The target is a nuclease from Actinomycetes, or possibly one domain of it. The site is mostly helical, bordered by strands and a short loop, and the binder is a nanobody with three variable loops, CDR1 to CDR3.

Target sequence: MKEKHLENELKKSVAAIGGICRKLVSPGVTGVPDRICLKSGRVIFAEVKAPGAKPRPIQNRRIKQLQGQGFQVFVVDSVDGIAEVADALQAA

Starting nanobody: QWQLVESGGGLVQAGGSLRLSCTASGFTISNNPMGWYRQTAGNEREWVAAIFIGGRTYYADSVKGRFTISRDNAKNTVYLQMNSLKPEDTAVYYCAAIGYDDDYPDKTLEYWGQGTPVTVSS

Co-folded model of the target and the binder:
């Protein structure tokens, strides 16, 4: 299963529950998570990786920065990870 | 080409039940997350329920416990079982499939049926 395939499944799955999944781009700042997922006032960041792959050091730094501001950030490397993002977007 | 056809809508009294069906052609429903939406006049479509490729199901708070989404892969059909219906459930119900555009990777493609109207009388 390739990283691009998982990213496409994440986009489709978030849209299927009425959410919005957009590519996150931060000009001048490298390593931001791949996706920002939005639903009902909730904001969740997702870093998509091929199965077994881990975020690069700069990506981990960006994840920690976002978590330090109180946001949830998921590293998604499986369809189960996609369900975890959906569960979090659905939760109160 | 992807097509979705909804059926099973109608008039029902409050407290009653309806089962909506959505038959897909041009693609296999088990390979895609599928959803139900509804729309009242003058409003945007409201998400109701979804079923993921792995079979996980999700529901809007307003219908949780009353509606059940399911699928029959052999018939390429998604269902919405609607129980304990309320007048507030009156809407046109749409089945939806979410696809991906190879040429525009940041854009999802939404495929909709024509809708099936549901009226719940008090």
């Amino acid at each position: 299963m390739k990283e691009k395939h998982l990213e496409n499944e994440l986009k489709k799955s978030v849209a299927a529950i009425g959410g919005i999944c957009r590519k996150l781009v931060s000009p001048g700042v490298t390593g931001v998570p791949d996706r920002i997922c939005l639903k009902s006032g909730r904001v969740i960041f997702a870093e998509v990786k091929a199965p077994g792959a881990k975020p690069r050091p700069i990506q981990n730094r960006r994840i920690k920065q976002l978590q330090g501001q109180g946001f949830q950030v998921f590293v998604v490397d499986s369809v189960d990870g996609i369900a975890e993002v959906a569960d979090a977007l659905q939760a109160a | 080409q992807w097509q979705l056809v909804e059926s099973g809508g109608g008039l029902v009294q409050a407290g009653g039940s309806l089962r909506l069906s959505c038959t897909a052609s041009g693609f296999t429903i088990s390979n895609n997350p599928m959803g139900w939406y509804r729309q009242t006049a003058g409003n945007e479509r409201e998400w109701v329920a979804a079923i993921f490729i792995g079979g996980r199901t999700y529901y809007a708070d307003s219908v949780k416990g009353r509606f059940t989404i399911s699928r029959d892969n052999a018939k390429n059909t998604v269902y919405l079982q609607m129980n304990s219906l309320k007048p507030e459930d009156t809407a046109v119900y749409y089945c939806a499939a979410i696809g991906y555009d190879d040429d525009y990777p940041d854009k999802t493609l939404e495929y909709w049926g024509q809708g099936t109207p549901v009226t719940v009388s008090s």

All structures and binding outcomes here are computed predictions, not measurements. Numbering runs sequentially along each chain and follows no antibody scheme. Residues belong to the binder unless marked as the target's. Each step changes the baseline, meaning the best design so far.

## Step 1: CDR2 and CDR3

Does Phe52Tyr/Gly99Ile/Asp106Pro undermine what the baseline already does well?

Result: Yes, it severely undermines predicted binding. In the baseline, Phe52 rests against target Ser13, Ile17 and Ala86, Gly99 grazes target Lys12, and Asp106 forms a salt bridge with target Arg35. The variant cannot be placed reliably. Proline removes the bridging charge and restricts the backbone, but any of the three changes could be responsible.

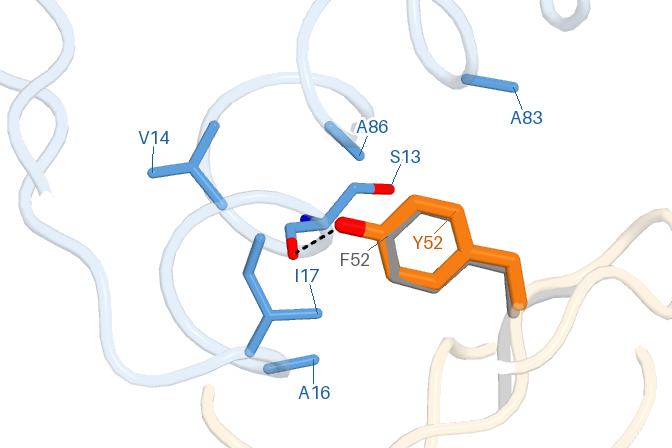
Phe52Tyr, with the old side chain gray, the new one orange, and target residues, including Ser13, Ile17 and Ala86, blue. These views use one predicted model apiece and draw its polar contacts as dashes; a bond that most other predictions lack is treated as absent in the text.

## Step 2: position 108

In your opinion, does Thr108Asn push affinity up or down?

Result: Neither direction, the prediction suggests. Thr108 in CDR3 leans on target Lys11, whereas asparagine only brushes target Ala15. Asn32 also loses its hydrogen bond to target Lys12, and Asp106 its bridge to target Arg35, so these contacts seem dispensable here. The baseline stays.

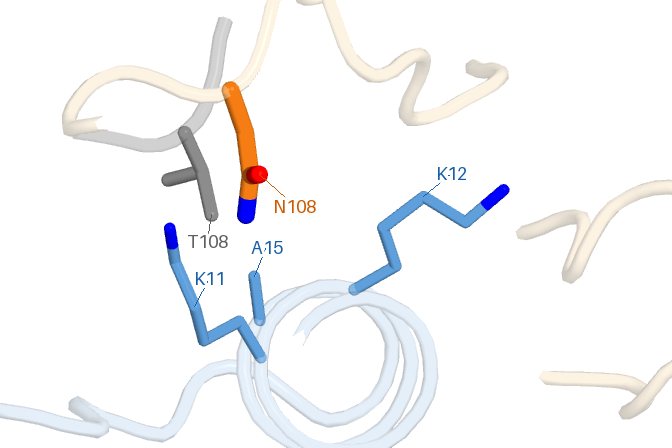
Thr108Asn beside target Lys11, Lys12 and Ala15.

## Step 3: position 59

Could you tell whether Tyr59Ile improves affinity for the target?

Result: No, predicted affinity is steady. This CDR2 residue hydrogen-bonds to target Gln90 through its own backbone, which probably explains why isoleucine serves equally well. Neighbouring Tyr58 loses its packing against target Gln90, and the change is not kept.

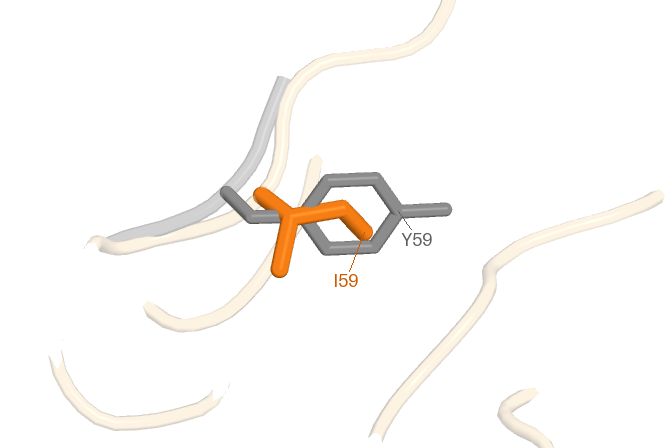
Tyr59Ile, with no target residue near enough to draw.

## Step 4: all three loops

Is the Pro33Asn/Ile53Leu/Ile98Thr variant a poorer binder than the baseline?

Result: Yes, it is predicted to be far poorer. Pro33 sits against target Lys12, Ser13 and Ala16, Ile98 covers target Lys12, Ala15 and Ala16, and Ile53 just reaches target Glu9. No dependable complex emerges for the variant. Polar replacements at 33 and 98 may suit this alanine-bearing helix face badly, though their effects cannot be separated.

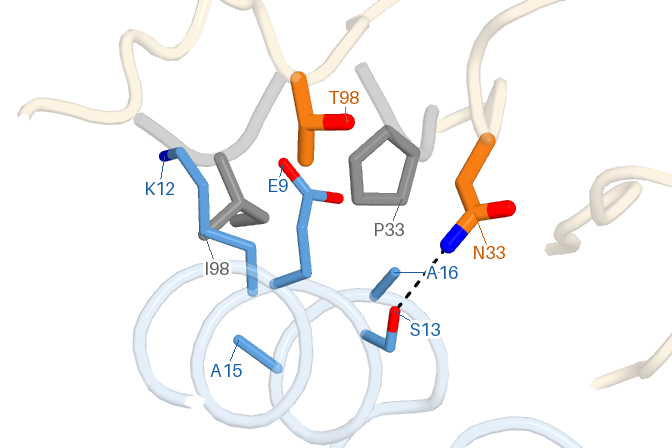
Pro33Asn/Ile98Thr near target Lys12, Ser13, Ala15 and Ala16.

## Step 5: CDR2 and CDR3

With Tyr58Gly/Ile98Leu/Asp106Glu, would the binder hold the target more firmly?

Result: No, much less firmly, as modelled. Tyr58 lies against target Ile17, Ala86, Asp87 and Gln90, and hydrogen-bonds to target Asp87 and the backbone of target Ala83. The variant's placement is uncertain. Glycine removes both ring and hydroxyl, making it a plausible cause, although the milder changes at 98 and 106 may contribute.

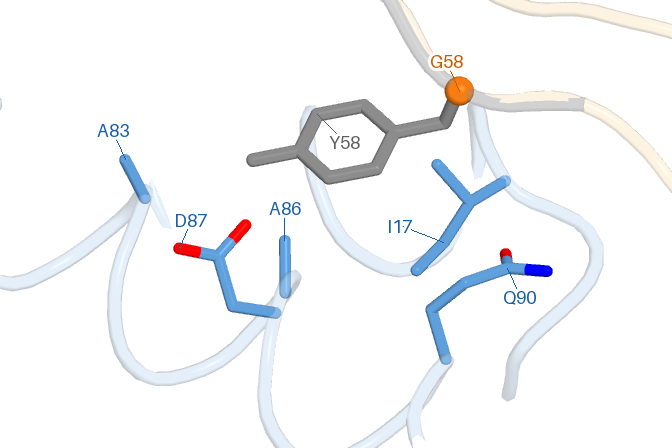
Tyr58Gly overlaid on the baseline pose, with target Ile17, Ala83, Ala86, Asp87 and Gln90.

## Step 6: position 108

Does Thr108Ile compromise recognition of the target?

Result: No, predicted recognition is essentially unaffected. Isoleucine meets target Lys11 as threonine does, suggesting that the threonine hydroxyl is unnecessary for this contact. The baseline keeps Thr108.

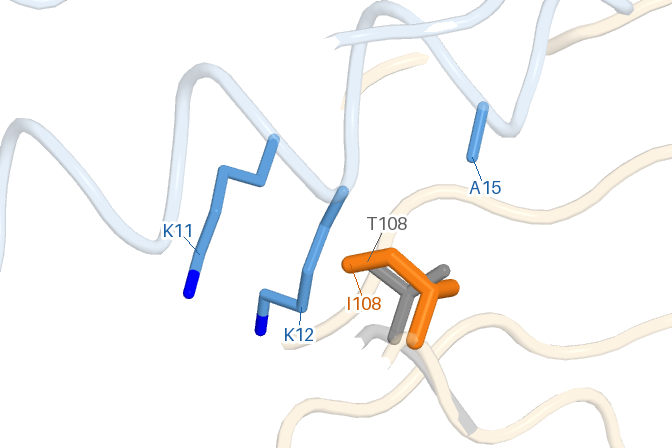
Thr108Ile beside target Lys11, Lys12 and Ala15.

## Step 7: two CDR2 rings

Does Phe52Thr/Tyr58Thr undermine the baseline's hold on the target?

Result: Yes, the computed hold is far weaker. Both rings cover target Ile17 and Ala86, a nonpolar patch spanning two helices. Threonine is probably too short to replace that packing or reach the hydrogen-bond partners of Tyr58, and the variant finds no convincing fit.

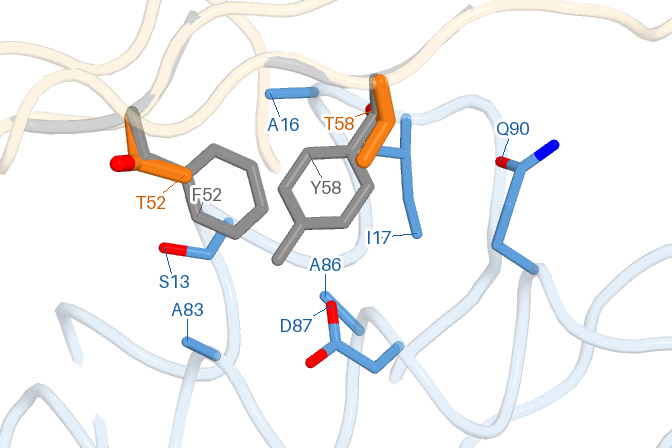
Phe52Thr/Tyr58Thr overlaid on the baseline pose, near target Ser13, Ile17, Ala86 and Asp87.

## Step 8: positions 58 and 99

Would you expect Tyr58Asn/Gly99His to push affinity up or down?

Result: Down, and sharply, in the prediction. Asparagine can form hydrogen bonds but lacks tyrosine's reach and broad surface, while histidine adds bulk where Gly99 skims target Lys12. Either could explain why no reliable binding arrangement appears.

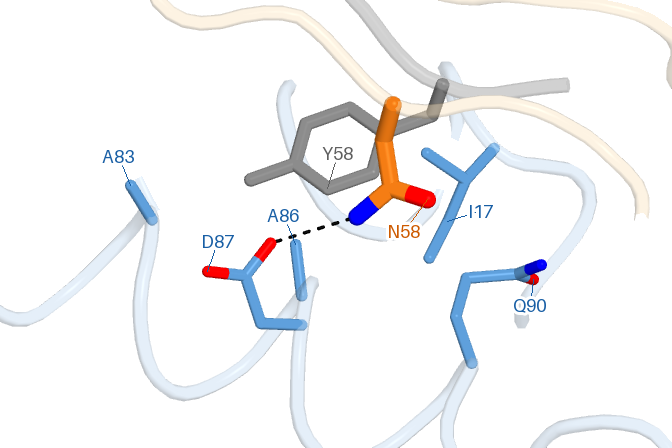
Tyr58Asn near target Ile17, Ala83, Ala86 and Asp87.

## Step 9: positions 33 and 58

Can you say whether Pro33Ala/Tyr58Met improves affinity?

Result: No, predicted affinity drops steeply. Methionine is hydrophobic but cannot reproduce the hydrogen bonds of the tyrosine hydroxyl, and alanine removes the proline ring from beside the target helix. With no trustworthy complex to inspect, both changes remain suspects.

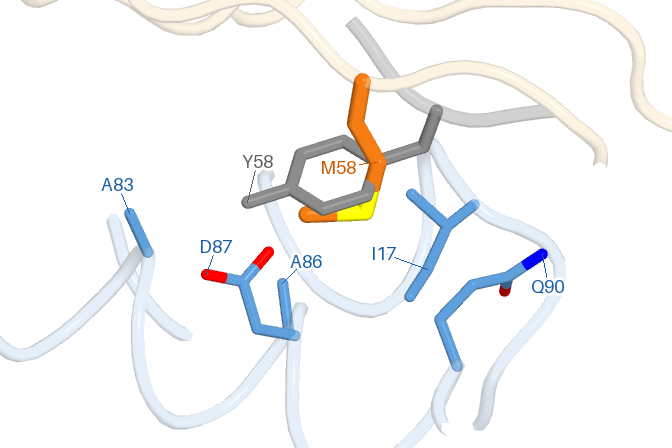
Tyr58Met near target Ile17, Ala83, Ala86 and Asp87.

## Step 10: all three loops

Is Pro33Ala/Ala50Val/Thr108Val a poorer binder than the baseline?

Result: Yes, far poorer by prediction. Ala50 in CDR2 fits against target Ala16 and Ile17, where valine might be crowded, and the Pro33 ring is again missing. The new contacts cannot be established. Since position 108 tolerates both asparagine and isoleucine, the other two changes are likelier causes.

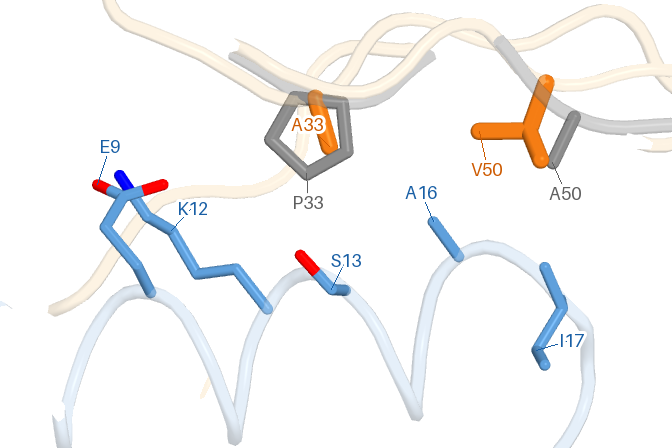
Pro33Ala/Ala50Val near target Lys12, Ser13, Ala16 and Ile17.

## Step 11: position 33

Given Pro33Gln alone, would the binder grip the target more firmly?

Result: No, it is expected to grip far less firmly. This single CDR1 change is enough to leave the binder without a reliable placement. Compact, rigid proline may both fit against target Lys12, Ser13 and Ala16 and hold the loop in shape, which would also agree with the asparagine and alanine variants.

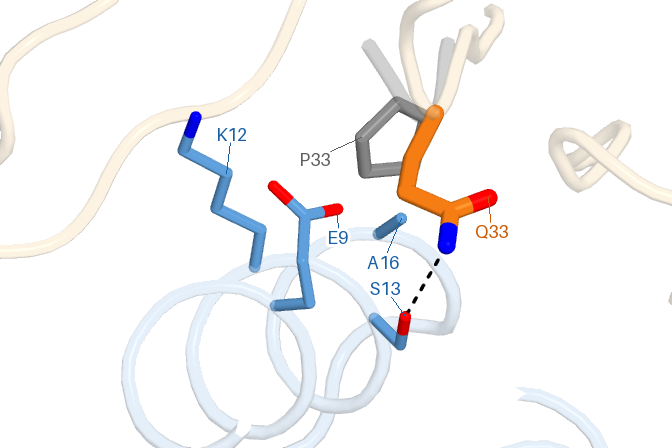
Pro33Gln beside target Glu9, Lys12, Ser13 and Ala16.

## Step 12: position 31

Does Asn31Gln compromise recognition of the target?

Result: No, modelled recognition is about the same. Both amides make only glancing contact with target Lys12, so extra length seems to matter little at this edge of CDR1. The starting design remains the baseline.

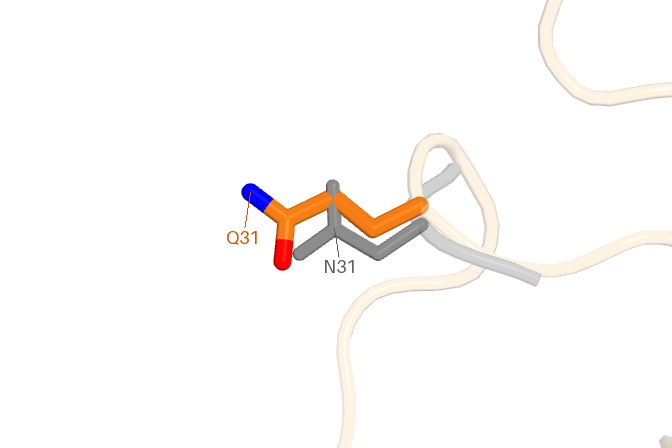
Asn31Gln, with no target residue close enough to show.

## Step 13: positions 53 and 108

Does Ile53Thr/Thr108Ser undermine what the baseline does well?

Result: No, it builds on it, with better predicted binding. Where Ile53 hardly meets target Glu9, threonine makes a hydrogen bond, a natural pairing of hydroxyl and carboxylate. Ser108 has no stable contact. Asn32 loses its hydrogen bond to target Lys12, Ile98 its packing on that lysine, and Pro33 its contact with target Ala16.

The new bond plausibly outweighs these losses, though neither change is tested alone. Both enter the baseline.

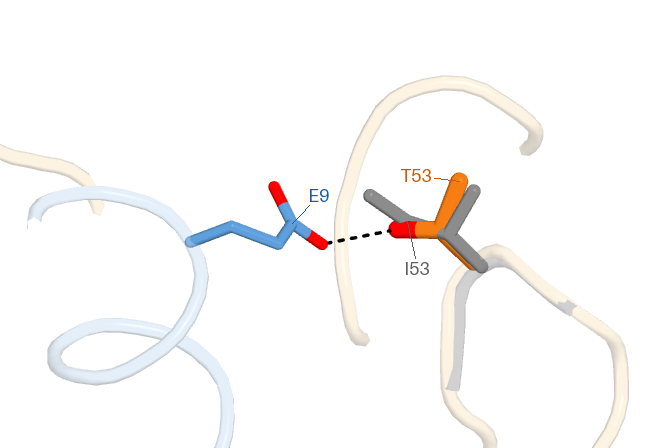
Ile53Thr beside target Glu9.

## Step 14: CDR2 and CDR3

In your view, does Phe52Tyr/Tyr59Asn/Ile98Gln move affinity up or down?

Result: Down, as computed. Tyr52 preserves the ring's packing and adds a hydrogen bond to the backbone of target Ser13. Asn59 retains the backbone bond to target Gln90, and Gln98 touches target Lys12 as well as Ala15.

Elsewhere, Asn32 and Pro33 regain their lost contacts, Tyr100 shifts from target Lys11 to target Asn8, and Thr53 loses its bond to target Glu9. That loss, or a polar group at 98, may be costly, but the contacts give no clear explanation. The baseline stays.

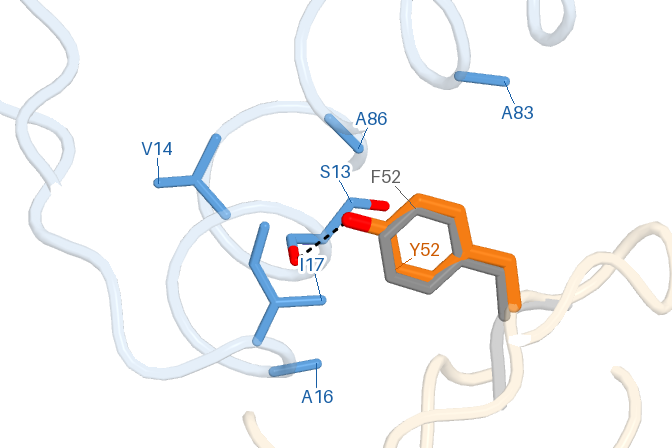
Phe52Tyr near target Ser13, Ile17 and Ala86.

## Step 15: position 110

Could you judge whether Glu110Tyr improves affinity?

Result: Yes, predicted affinity improves. Glu110 in CDR3 has no lasting contact, whereas tyrosine hydrogen-bonds to the backbone of target Ala15. Its long reach and ability to donate a hydrogen bond probably suit this spot. Ile98 also gains packing against target Lys12 and Ala16, while Tyr100 trades contact with target Lys11 for a hydrogen bond to target Asn8. The change is carried forward.

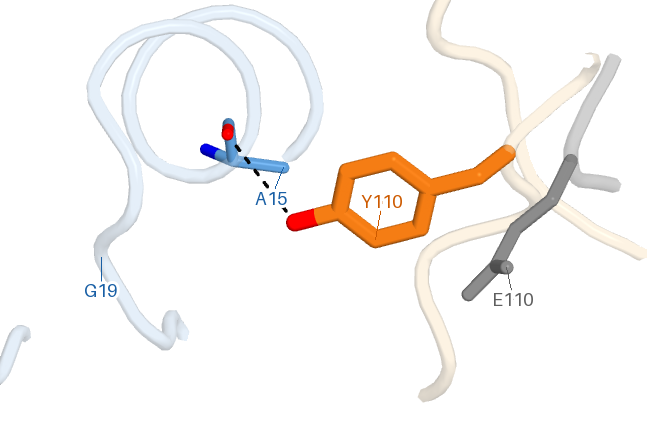
Glu110Tyr beside target Ala15 and Gly19.

## Step 16: CDR2 and CDR3

Is Gly54Ser/Tyr100Asn/Ser108Val a poorer binder than the baseline?

Result: No, it is a better binder in the prediction. Val108 settles against target Lys11, Lys12 and Ala15, a surface serine only skims. Asn100 keeps tyrosine's packing against target Asn8 and Lys12 without its hydrogen bond, and Ser54 brushes target Val79 where glycine has no steady partner. The Lys107 backbone gains a hydrogen bond to target Lys11, while Ile98 leaves target Ala15.

Valine may suit the lysines' hydrocarbon stems, but isoleucine here brings no gain in step 6, so credit stays with the combination. All three changes join the baseline.

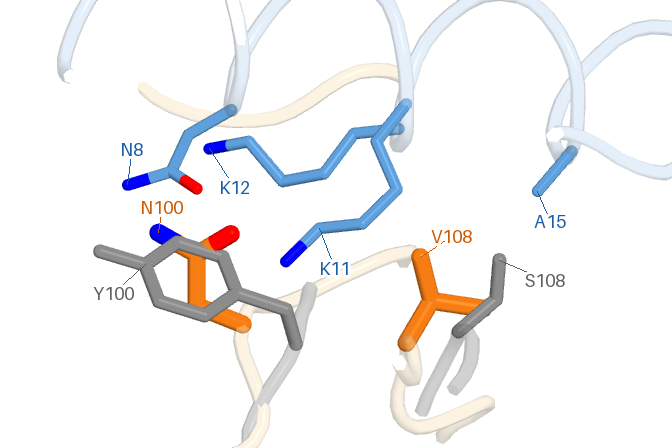
Tyr100Asn/Ser108Val near target Asn8, Lys11, Lys12 and Ala15.

## Step 17: within CDR3

With Ile98Arg/Gly99Thr/Pro105Tyr, would the binder hold on more firmly?

Result: No, less firmly, according to the prediction. Arg98 keeps isoleucine's contacts and adds target Ala15, and Thr99, like glycine, grazes target Lys12. Tyr105 loses the backbone hydrogen bond that Pro105 makes to target Lys11. Lys107 loses its own bond to that lysine, and Val108 its packing against target Lys12.

New salt bridges, from Asp103 to target Lys4 and Asp106 to target Lys11, apparently do not compensate. A shifted loop, or arginine's positive charge beside target Lys12, may be responsible. The baseline stays.

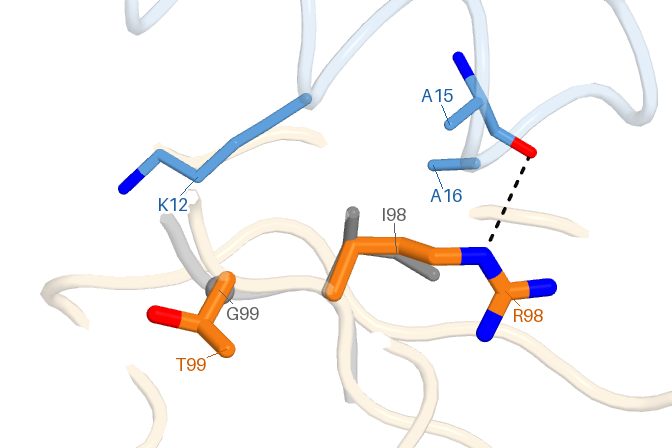
Ile98Arg/Gly99Thr near target Lys12, Ala15 and Ala16.

## What this target wants

The best design comes from step 16 and carries Ile53Thr/Gly54Ser/Tyr100Asn/Thr108Val/Glu110Tyr relative to the start. Its predicted binding is far better, and its interface is modelled with confidence.

Final nanobody: QWQLVESGGGLVQAGGSLRLSCTASGFTISNNPMGWYRQTAGNEREWVAAIFTSGRTYYADSVKGRFTISRDNAKNTVYLQMNSLKPEDTAVYYCAAIGNDDDYPDKVLYYWGQGTPVTVSS

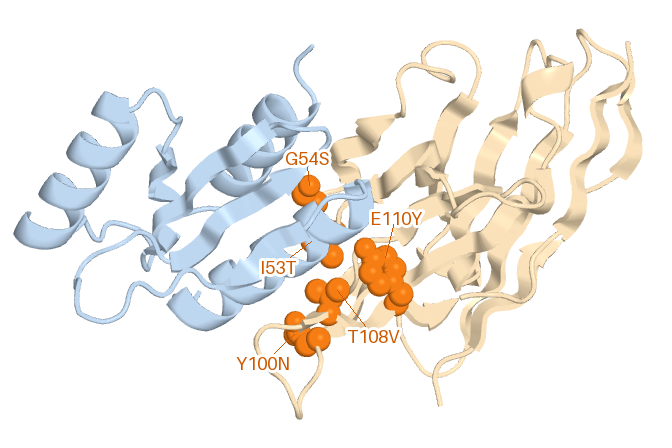
The final complex, with the target pale blue, the binder pale orange, and side chains that differ from the start as orange spheres.

The predictions favor a nonpolar core over target Ala16, Ile17 and Ala86, with aromatic rings at 52 and 58 and a small alanine at 50. Tyr58 adds hydrogen bonds, and rigid Pro33 sits against target Lys12. Framework Tyr37 and Trp47 bond to the target backbone, and Arg56 pairs with target Asp87, though these three are never varied.

Around the core, they favor hydrogen-bond donors: Thr53 for target Glu9 and Tyr110 for the backbone of target Ala15. In the best design, CDR3 supplies nonpolar packing through Ile98 and Val108, backbone bonds from 105 and 107 to target Lys11, and an acidic Asp106 facing target Arg22 and Arg35. Positions 31, 59 and 108 tolerate the single changes tried.

The predictions argue most directly against replacing Pro33. They also disfavor removing the rings at 52 and 58, replacing Ile98, or enlarging Ala50 or Gly99, although that evidence comes only from combined changes.